The target is a NUDIX domain-containing protein from Candidatus Jorgensenbacteria, possibly a single domain of it.

Target sequence: MKQFTAVRSVIFHRDKILIIRESMRYAGGTQKGKYDFPGGKIEPGEQYDDAVKREVFEETGLRVKVGKPFHVGEWRPEINGERIQIIGIFFECSLSGDSEVKLSSAHDAYKWIEPEEYKQHNITEETERAFKAYLLK

Starting nanobody, numbered sequentially: EVQLVESGGGLVQPGGSLRLSCTASGMISKDYNMGWYRQAPGNQRELAATITNSGSTLYADSVKGRFTISRDKNTVYLQMNSLKPEDTAVYYCHLKDGPSGILSVMYWGQGTQVTVSS

Computed backbone of the complex, before any changes:
Amino acid sequence: MKQFTAVRSVIFHRDKILIIRESMRYAGGTQKGKYDFPGGKIEPGEQYDDAVKREVFEETGLRVKVGKPFHVGEWRPEINGERIQIIGIFFECSLSGDSEVKLSSAHDAYKWIEPEEYKQHNITEETERAFKAYLLK
Amino acid sequence: EVQLVESGGGLVQPGGSLRLSCTASGMISKDYNMGWYRQAPGNQRELAATITNSGSTLYADSVKGRFTISRDKNTVYLQMNSLKPEDTAVYYCHLKDGPSGILSVMYWGQGTQVTVSS
């Protein structure tokens, strides 16, 4: 079974947190139409904080400072007939630049939401768990 | 399958300049990002610069203002000015192709040595 480590970024700005929606048109998407935190897999040999900064920038155009890890998630999607194990590490992040979001083609919508209102949005199960962990710390 | 061919490394004195280039070939999707990582002896590989398909750029703090990344279709360039001994490293071209997150496919060049020494 292939295993990956992913980083996820809880970007805090003006008392709100950024969530982005996976595009309905992306063939490789496993959570189409659902909101999640910006992030992606760490490349072999890449420092984890570089991975956070790179993935946030690639997906949202935002520049961030990487704060504390606060949650570890695990999920096991089946992708192209293959079961994959993903360990996700969730980081607090803050903006170090402009707040204008410019999504990549993998995502088609974004929202800045009040953290406590997370259940009002169509989010993934692991995103829900991460919001719960964020609010309890 | 994507192949990355790098060039432009070499030996230069402190304060000098070098220009790296990297050309991608093969089956690449319409949306892909390119960039440069570097690895000094005894250190971990680190991001130096990245450029998105739309031309937006991100730089490591250690190279801001001295390095400029640019892109012409499937070729990425790294202009390195005001080079310091600390910039001595193997520089790797990088291409990220495909959907965001876990399904993206990452390609690496073989690396080109940059040595800044008096």
């Amino acid at each position: 079974m292939k295993q990956f480590t992913a980083v996820r970024s809880v970007i805090f700005h003006r008392d709100k947190i950024l969530i982005i929606r996976e595009s309905m048109r992306y063939a490789g998407g496993t959570q189409k139409g659902k909101y999640d935190f910006p992030g992606g897999k760490i490349e072999p040999g890449e420092q984890y904080d570089d991975a956070v900064k790179r993935e946030v920038f690639e997906e949202t155009g935002l520049r961030v400072k990487v704060g504390k890890p606060f949650h570890v998630g695990e999920w096991r999607p089946e992708i192209n007939g293959e079961r994959i194990q993903i360990i996700g590490i969730f980081f607090e992040c803050s903006l170090s630049g402009d707040s204008e979001v410019k999504l990549s083609s993998a995502h088609d919508a974004y929202k800045w939401i009040e953290p406590e209102e997370y259940k009002q949005h169509n989010i993934t199960e692991e995103t829900e768990r991460a919001f719960k962990a964020y609010l309890l710390k | 399958e994507v192949q990355l061919v790098e060039s432009g490394g070499g030996l230069v004195q402190p304060g000098g300049s070098l220009r790296l280039s990297c050309t991608a070939s093969g089956m690449i999707s319409k949306d892909y990002n390119m960039g440069w990582y570097r690895q000094a002896p005894g250190n971990q590989r680190e991001l130096a610069a990245t450029i998105t398909n739309s031309g937006s750029t991100l730089y490591a703090d250690s190279v801001k203002g001295r390095f400029t990344i640019s892109r012409d279709k499937n070729t990425v360039y790294l202009q390195m000015n005001s080079l310091k001994p600390e910039d001595t490293a193997v520089y790797y071209c990088h291409l990220k192709d495909g959907p965001s997150g876990i399904l993206s496919v990452m390609y690496w060049g073989q690396g080109t040595q940059v040595t800044v020494s008096s």

Every structure and binding outcome here is a computed prediction, and none comes from an experiment.

## Mutant 1

Problem: In the nanobody's CDR2, Ser54 has no steady partner, and Thr57's backbone hydrogen-bonds to target Arg63. What does Ser54Asp + Thr57Ser do?

Solution: Predicted affinity increases, and this becomes the baseline. Ser57 keeps the backbone bond, while Asp54 forms a salt bridge with target Lys102, the likelier source of the gain.

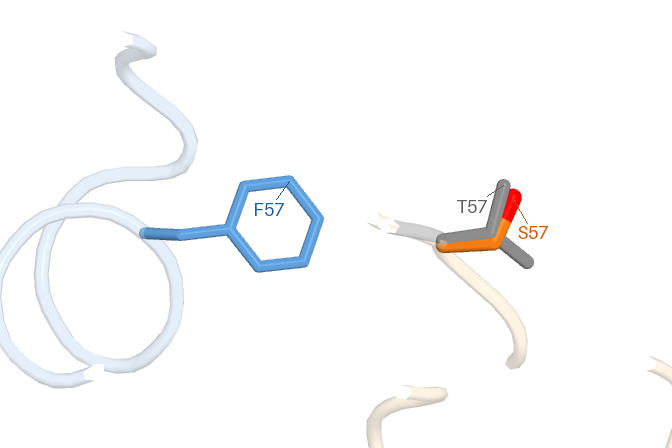
Thr57Ser near target Phe57, with the old side chain gray, the new one orange and target residues blue. Here and below, any dashes link polar atoms that lie close in one sampled model; the text follows the consensus of the predictions, so the two can differ.

## Mutant 2

Problem: Asp54 pairs with target Lys102, Ser56 lies against target Phe57, and CDR3's Ile102 touches target Phe4, Lys41, Ile79 and Ile86. How does Asp54Gln + Ser56Trp + Ile102Met fare?

Solution: It is predicted to be harmful. Trp56 stays on target Phe57, and Met102 shifts toward target Arg8 and Trp75. Neutral Gln54 loses the salt bridge and binder Ser100 loses its hydrogen bonds, either of which may contribute.

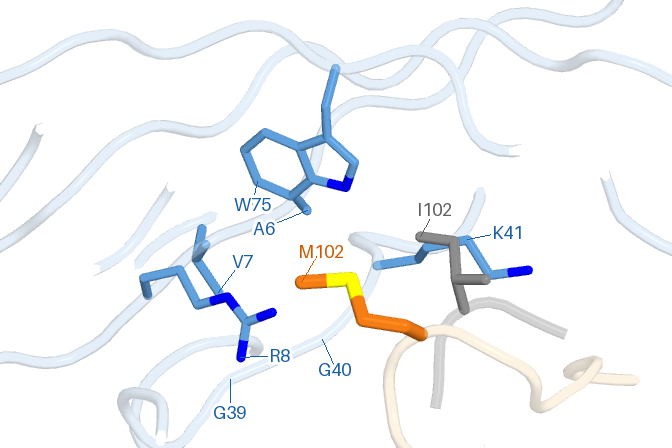
Ile102Met among target residues including Ala6, Arg8 and Trp75.

## Mutant 3

Problem: Asp54 and Ile102 sit as before, and Ser57's backbone bonds to target Arg63. What follows from Asp54Glu + Ser57Trp + Ile102Asp?

Solution: The predicted effect is negative. Asp102 gains a salt bridge to target Arg8 and a hydrogen bond to target Trp75, and Trp57 keeps the backbone bond. Losses elsewhere may outweigh this: Glu54, although acidic, misses target Lys102, and binder Ser100 again loses its hydrogen bonds.

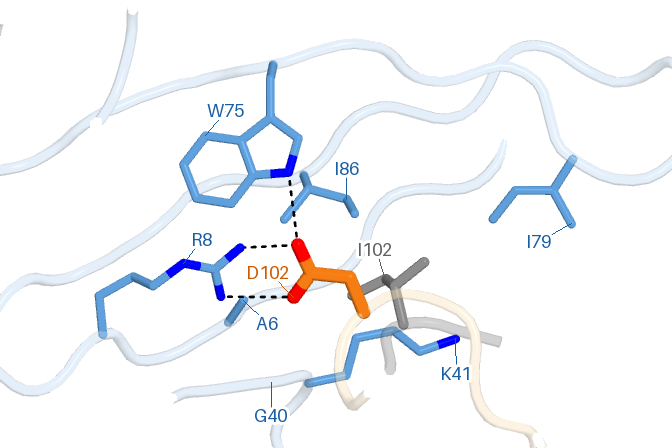
Ile102Asp with target Arg8, Trp75 and Ile86.

## Mutant 4

Problem: In CDR3, Lys96 forms salt bridges with target Glu55 and Glu58, and Met106 rests on target Glu43 and Arg54. What does Lys96Arg + Met106Gly change?

Solution: The pair is predicted to stabilize the complex and is carried forward. Arg96 adds a salt bridge to target Glu43, while binder His94 and Trp108 reach target Glu43 and Pro44, respectively. Removing the methionine plausibly makes room for arginine's broad charged group to span the glutamates.

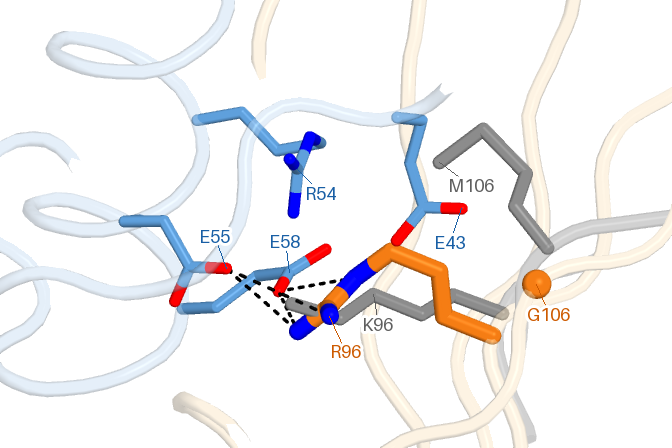
Lys96Arg + Met106Gly with target Glu43, Arg54, Glu55 and Glu58.

## Mutant 5

Problem: Ile102 contacts target Lys41 and Ile86, and Gly106 only grazes target Glu43. What is expected of Ile102Tyr + Gly106Ala?

Solution: Predicted affinity decreases sharply. Tyr102 hydrogen-bonds to target Arg8 and Trp75 but loses the backbone bond to target Lys41. Ala106 meets target Glu43, and binder His94 and Trp108 lose their new contacts. Crowding at either position could be responsible.

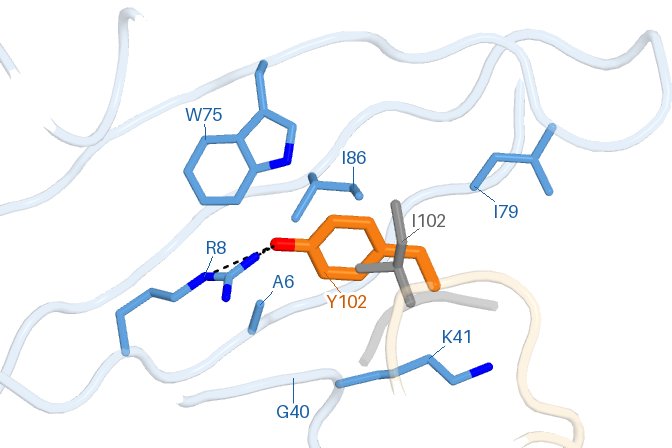
Ile102Tyr among target Ala6, Arg8, Trp75 and Ile86.

## Mutant 6

Problem: CDR2's Thr50 brushes target Phe57 and Glu58, Arg96 bridges the target glutamates, and binder Ser104 has a backbone bond to target Lys41. How does Thr50Gln + Arg96Gly + Ser104Asn compare?

Solution: It is predicted to be very damaging, and no reliable binding arrangement emerges. Losing the positive charge at position 96 is a plausible cause, though the substitutions are not separated.

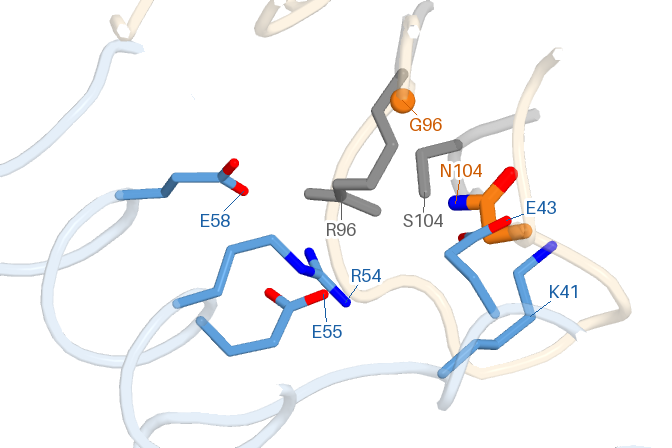
Arg96Gly + Ser104Asn, overlaid on the baseline pose, near target Lys41, Glu43, Glu55 and Glu58.

## Mutant 7

Problem: Ser56 touches target Phe57, Arg96 faces the glutamates, and CDR3's Leu103 lies on target Gly28 and Ile79. What does Ser56Gly + Arg96Asp + Leu103Ser do?

Solution: The predicted effect is strongly negative, again without a dependable placement. Asp96 would probably repel the glutamates, and the smaller residues at 56 and 103 could give up packing.

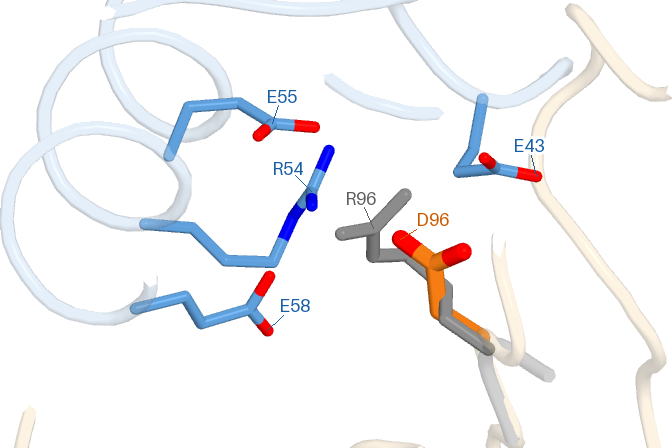
Arg96Asp, overlaid on the baseline pose, with target Glu43, Arg54, Glu55 and Glu58.

## Mutant 8

Problem: Ser57 bonds to target Arg63 through its backbone, and Gly106 skims target Glu43. What comes of Ser57Val + Gly106Tyr?

Solution: The complex is predicted to be greatly destabilized. Val57 keeps the backbone bond. Tyr106 settles on target Lys41 and Glu43, and Arg96 loses its bridge to that glutamate, suggesting that the ring takes space the arginine needs.

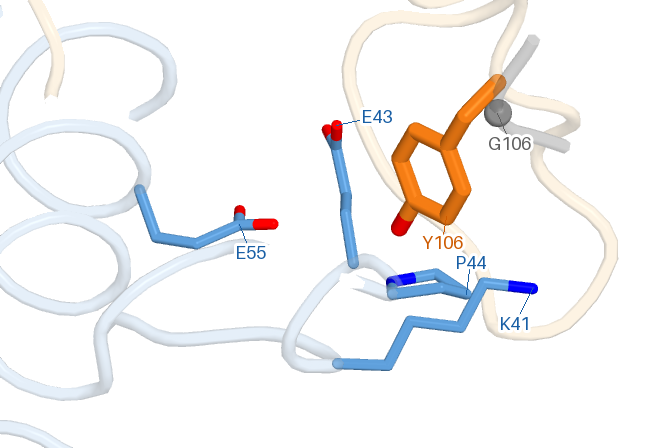
Gly106Tyr beside target Lys41, Glu43, Pro44 and Glu55.

## Mutant 9

Problem: CDR2's Thr52 contacts target Phe57 and Glu58, CDR3's Ser100 hydrogen-bonds to target Glu59, and Ile102 contacts target Lys41 and Ile86. How does Thr52Ile + Ser100Lys + Ile102Asp fare?

Solution: It is predicted to be advantageous and becomes the baseline. Ile52 keeps threonine's partners. Lys100 pairs with target Glu22 and lies along target Tyr26, Ala106 and His107, while Asp102 engages target Arg8 and Trp75. Matching charges probably help, but Asp102 also appeared in the unsuccessful mutant 3, so the credit belongs to the combination.

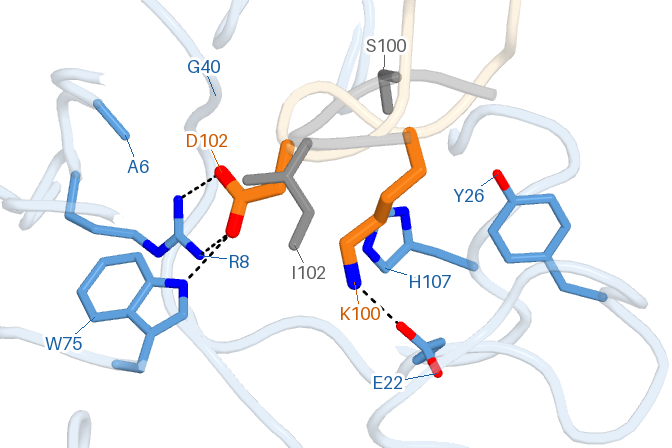
Ile102Asp + Ser100Lys with target Arg8, Glu22, Tyr26, Trp75 and His107.

## Mutant 10

Problem: In CDR3, Pro99 contacts target Tyr26, Ser104 and Ala106, and Gly101's backbone bonds to target Lys41 and Glu59. What does Pro99Leu + Gly101Phe do?

Solution: Predicted affinity decreases steeply. Both new side chains lie on target Tyr26, but the nanobody shifts, losing the backbone bonds at 101 and the salt bridges of Lys100 and Asp102. The loop probably cannot seat this bulk in its former position.

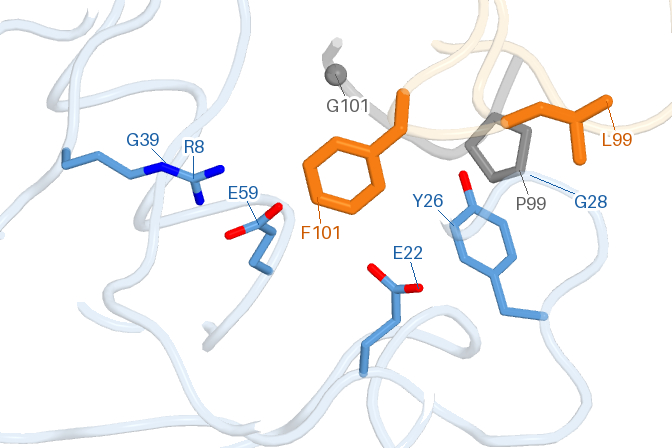
Gly101Phe + Pro99Leu near target Glu22, Tyr26 and Glu59, with the old binder overlaid on the new pose.

## Mutant 11

Problem: Arg96 bridges target Glu43, Glu55 and Glu58, and Asp102 engages target Arg8 and Trp75. What is the effect of Arg96Lys + Asp102Ser?

Solution: The mutant is predicted to be harmful. Lys96 keeps the other glutamates but misses target Glu43, and Ser102 only brushes its surroundings. Each position gives up a salt bridge, which likely explains the decline.

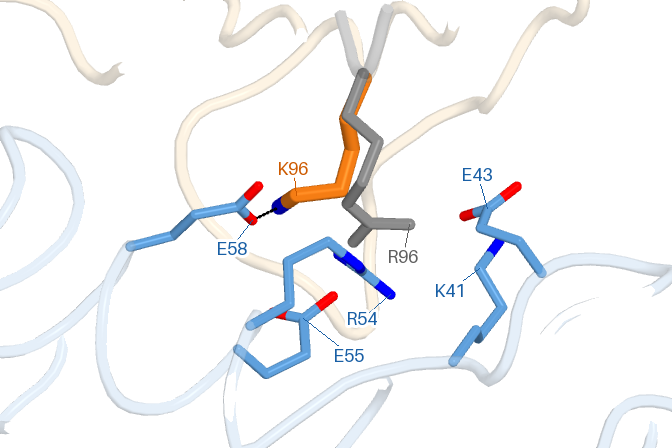
Arg96Lys with target Glu43, Glu55 and Glu58.

## Mutant 12

Problem: CDR1's Asn33 touches target Glu58, Asp102 pairs with target Arg8, and Leu103 rests on target Tyr26 and Ile79. How does Asn33Lys + Asp102Glu + Leu103Phe compare?

Solution: Its predicted effect is strongly negative. Lys33 touches target Glu58 without a salt bridge, and Phe103 contacts target Pro77 and Ile79. Glu102 loses aspartate's polar bonds, hinting that length matters here as well as charge.

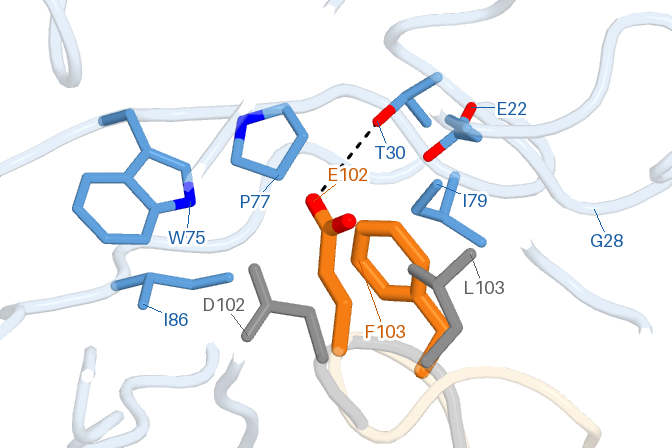
Asp102Glu + Leu103Phe near target Trp75, Pro77, Ile79 and Ile86.

## Mutant 13

Problem: Gly101's backbone bonds to target Lys41 and Glu59, and Leu103 covers target Tyr26 and Ile79. What follows from Gly101Ser + Leu103Thr?

Solution: The pair is predicted to be highly damaging. Ser101 hydrogen-bonds to target Lys41 and Glu55, and Thr103 to target Tyr26. However, glycine's backbone bonds disappear, Lys100 loses packing and Asp102 loses its bond to target Trp75. Even a small side chain at 101 may disturb the loop.

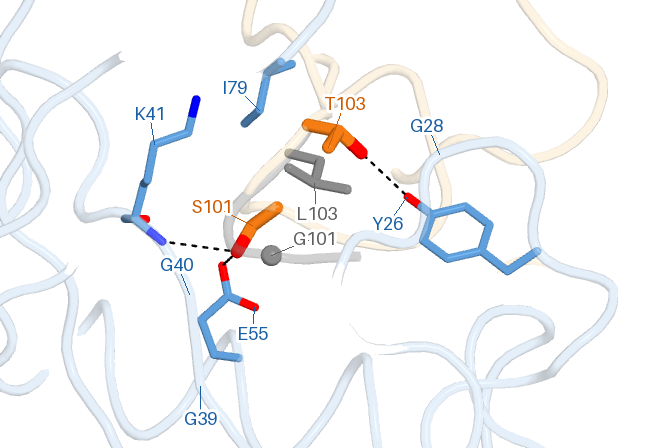
Gly101Ser + Leu103Thr with target Tyr26, Lys41, Glu55 and Ile79.

## Mutant 14

Problem: Gly101 and Leu103 sit as before, and binder Ser104's backbone bonds to target Lys41. What does Gly101Asp + Leu103Trp + Ser104Gln do?

Solution: It is predicted to destabilize the complex severely. Gln104 keeps the backbone bond, and Trp103 packs broadly, including on target Ile79, Ile84 and Ile86. Asp101 loses glycine's bonds and approaches target Glu22, which no longer pairs with Lys100. Repulsion between the acids probably adds to the cost.

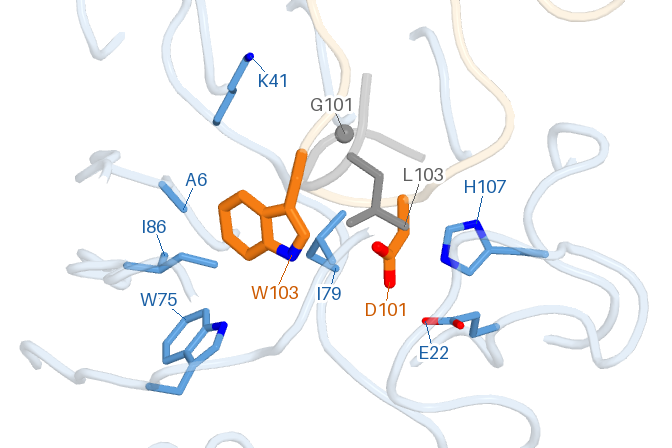
Leu103Trp + Gly101Asp with target Glu22, Ile79 and Ile86.

## Mutant 15

Problem: Gly101 bonds to target Lys41 and Glu59, and Asp102 occupies the site lined by target Arg8, Trp75 and Ile86. How does Gly101Phe + Asp102Glu fare?

Solution: Predicted affinity decreases greatly. Phe101 lodges against target Ala6, Gly40, Lys41 and Ile86, while Glu102 ends up by target Thr30 and Ile79. The ring appears to displace its neighbour, trading polar bonds for packing.

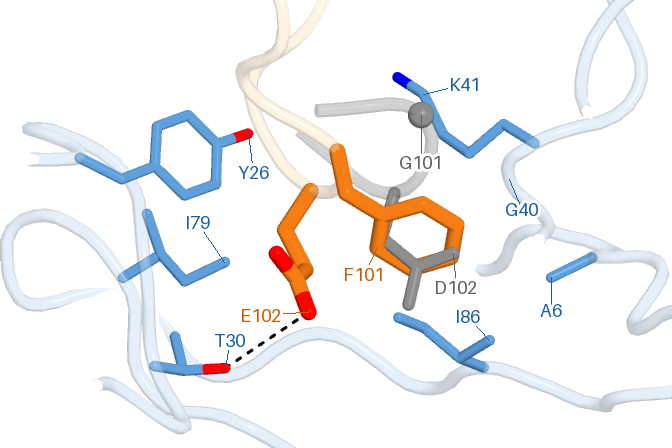
Asp102Glu + Gly101Phe with target Ala6, Thr30, Ile79 and Ile86.

## Mutant 16

Problem: Pro99 rests on target Tyr26 and Ala106, and Asp102 bonds to target Arg8 and Trp75. What is expected of Pro99Leu + Asp102Phe?

Solution: The predicted effect is negative. Leu99 makes only glancing contact, while Phe102 packs among target Phe4, Ala6, Ile84 and Ile86. That hydrophobic contact apparently fails to repay the loss of proline's packing and the salt bridges at 100 and 102.

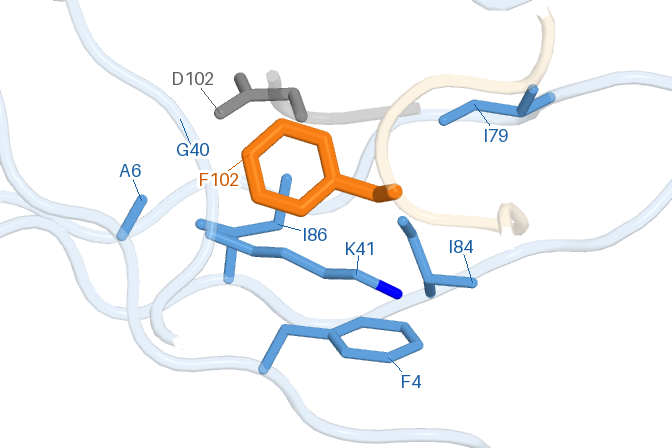
Asp102Phe among target Phe4, Ala6, Ile84 and Ile86.

## Mutant 17

Problem: Asn33 touches target Glu58, and CDR2's Leu58 lies against target Lys53, Phe57 and Arg63. What does Asn33His + Leu58Gln change?

Solution: The change is predicted to be harmful. His33 keeps asparagine's partner. Gln58 hydrogen-bonds to the backbone of target Lys53 and stays on target Phe57, but leaves target Arg63, and binder Thr50 loses its packing. Although Asp54 regains a lapsed salt bridge to target Lys102, poorer nonpolar cover around the phenylalanine may matter more.

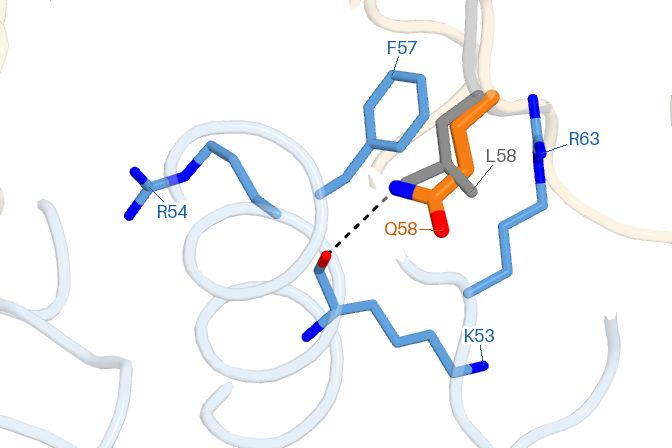
Leu58Gln with target Lys53, Phe57 and Arg63.

## Mutant 18

Problem: Ile52 contacts target Phe57 and Glu58, Asp102 pairs with target Arg8, and Leu103 touches target Tyr26 and Ile79. How does Ile52Glu + Asp102Arg + Leu103Met compare?

Solution: It is predicted to be severely damaging, and the nanobody cannot be placed with any certainty. Repulsion is a reasonable guess, since Glu52 would face target Glu58 and Arg102 would face target Arg8.

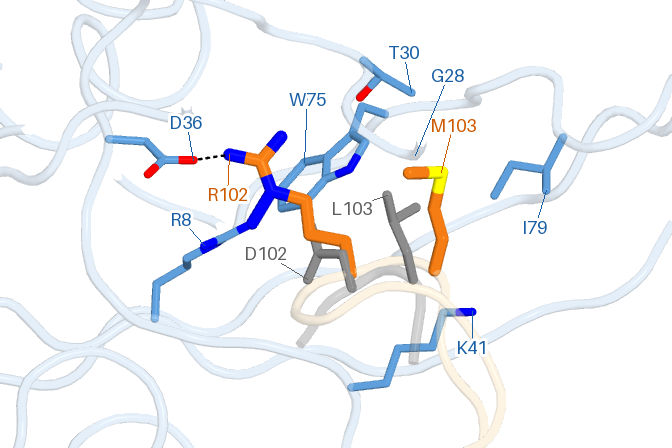
Asp102Arg + Leu103Met, overlaid on the baseline pose, near target Arg8, Trp75 and Ile79.

## What the predictions favor

The best design is mutant 9, which carries Thr52Ile + Ser54Asp + Thr57Ser + Lys96Arg + Ser100Lys + Ile102Asp + Met106Gly. Its interface is modelled with confidence, and its predicted affinity is far above that of the starting nanobody.

Final sequence: EVQLVESGGGLVQPGGSLRLSCTASGMISKDYNMGWYRQAPGNQRELAATIINDGSSLYADSVKGRFTISRDKNTVYLQMNSLKPEDTAVYYCHLRDGPKGDLSVGYWGQGTQVTVSS

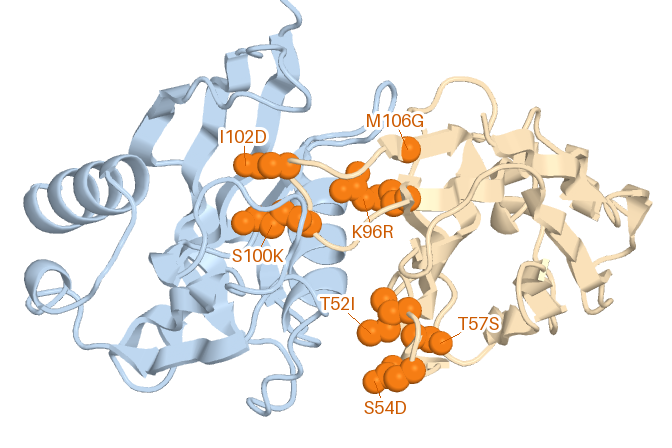
The final complex, with the target pale blue, the binder pale orange and side chains that differ from the start as orange spheres.

Substitutions always came in groups, so preferences at single positions are inferences. In CDR3, the predictions favor well-placed charges: Arg96 against target Glu43, Glu55 and Glu58, Lys100 against target Glu22, and the short Asp102 against target Arg8 and Trp75. They also favor glycine at 101, where the backbone bonds to the target, and at 106, where it seems to leave room for Arg96. Pro99 and Leu103 supply nonpolar contact with target Tyr26.

In CDR2, the predictions favor nonpolar Ile52 and Leu58 around target Phe57. Asp54 can pair with target Lys102, though that bridge is absent from the final model. Framework residues Tyr37, Gln44 and Leu47, never varied, contact the target from Glu46 to Arg54.

The changes to avoid are side chains at 101 or 106, loss of the positive charge at 96, and like charges facing each other. Extra packing from a large aromatic residue is not predicted to make up for lost salt bridges and backbone hydrogen bonds.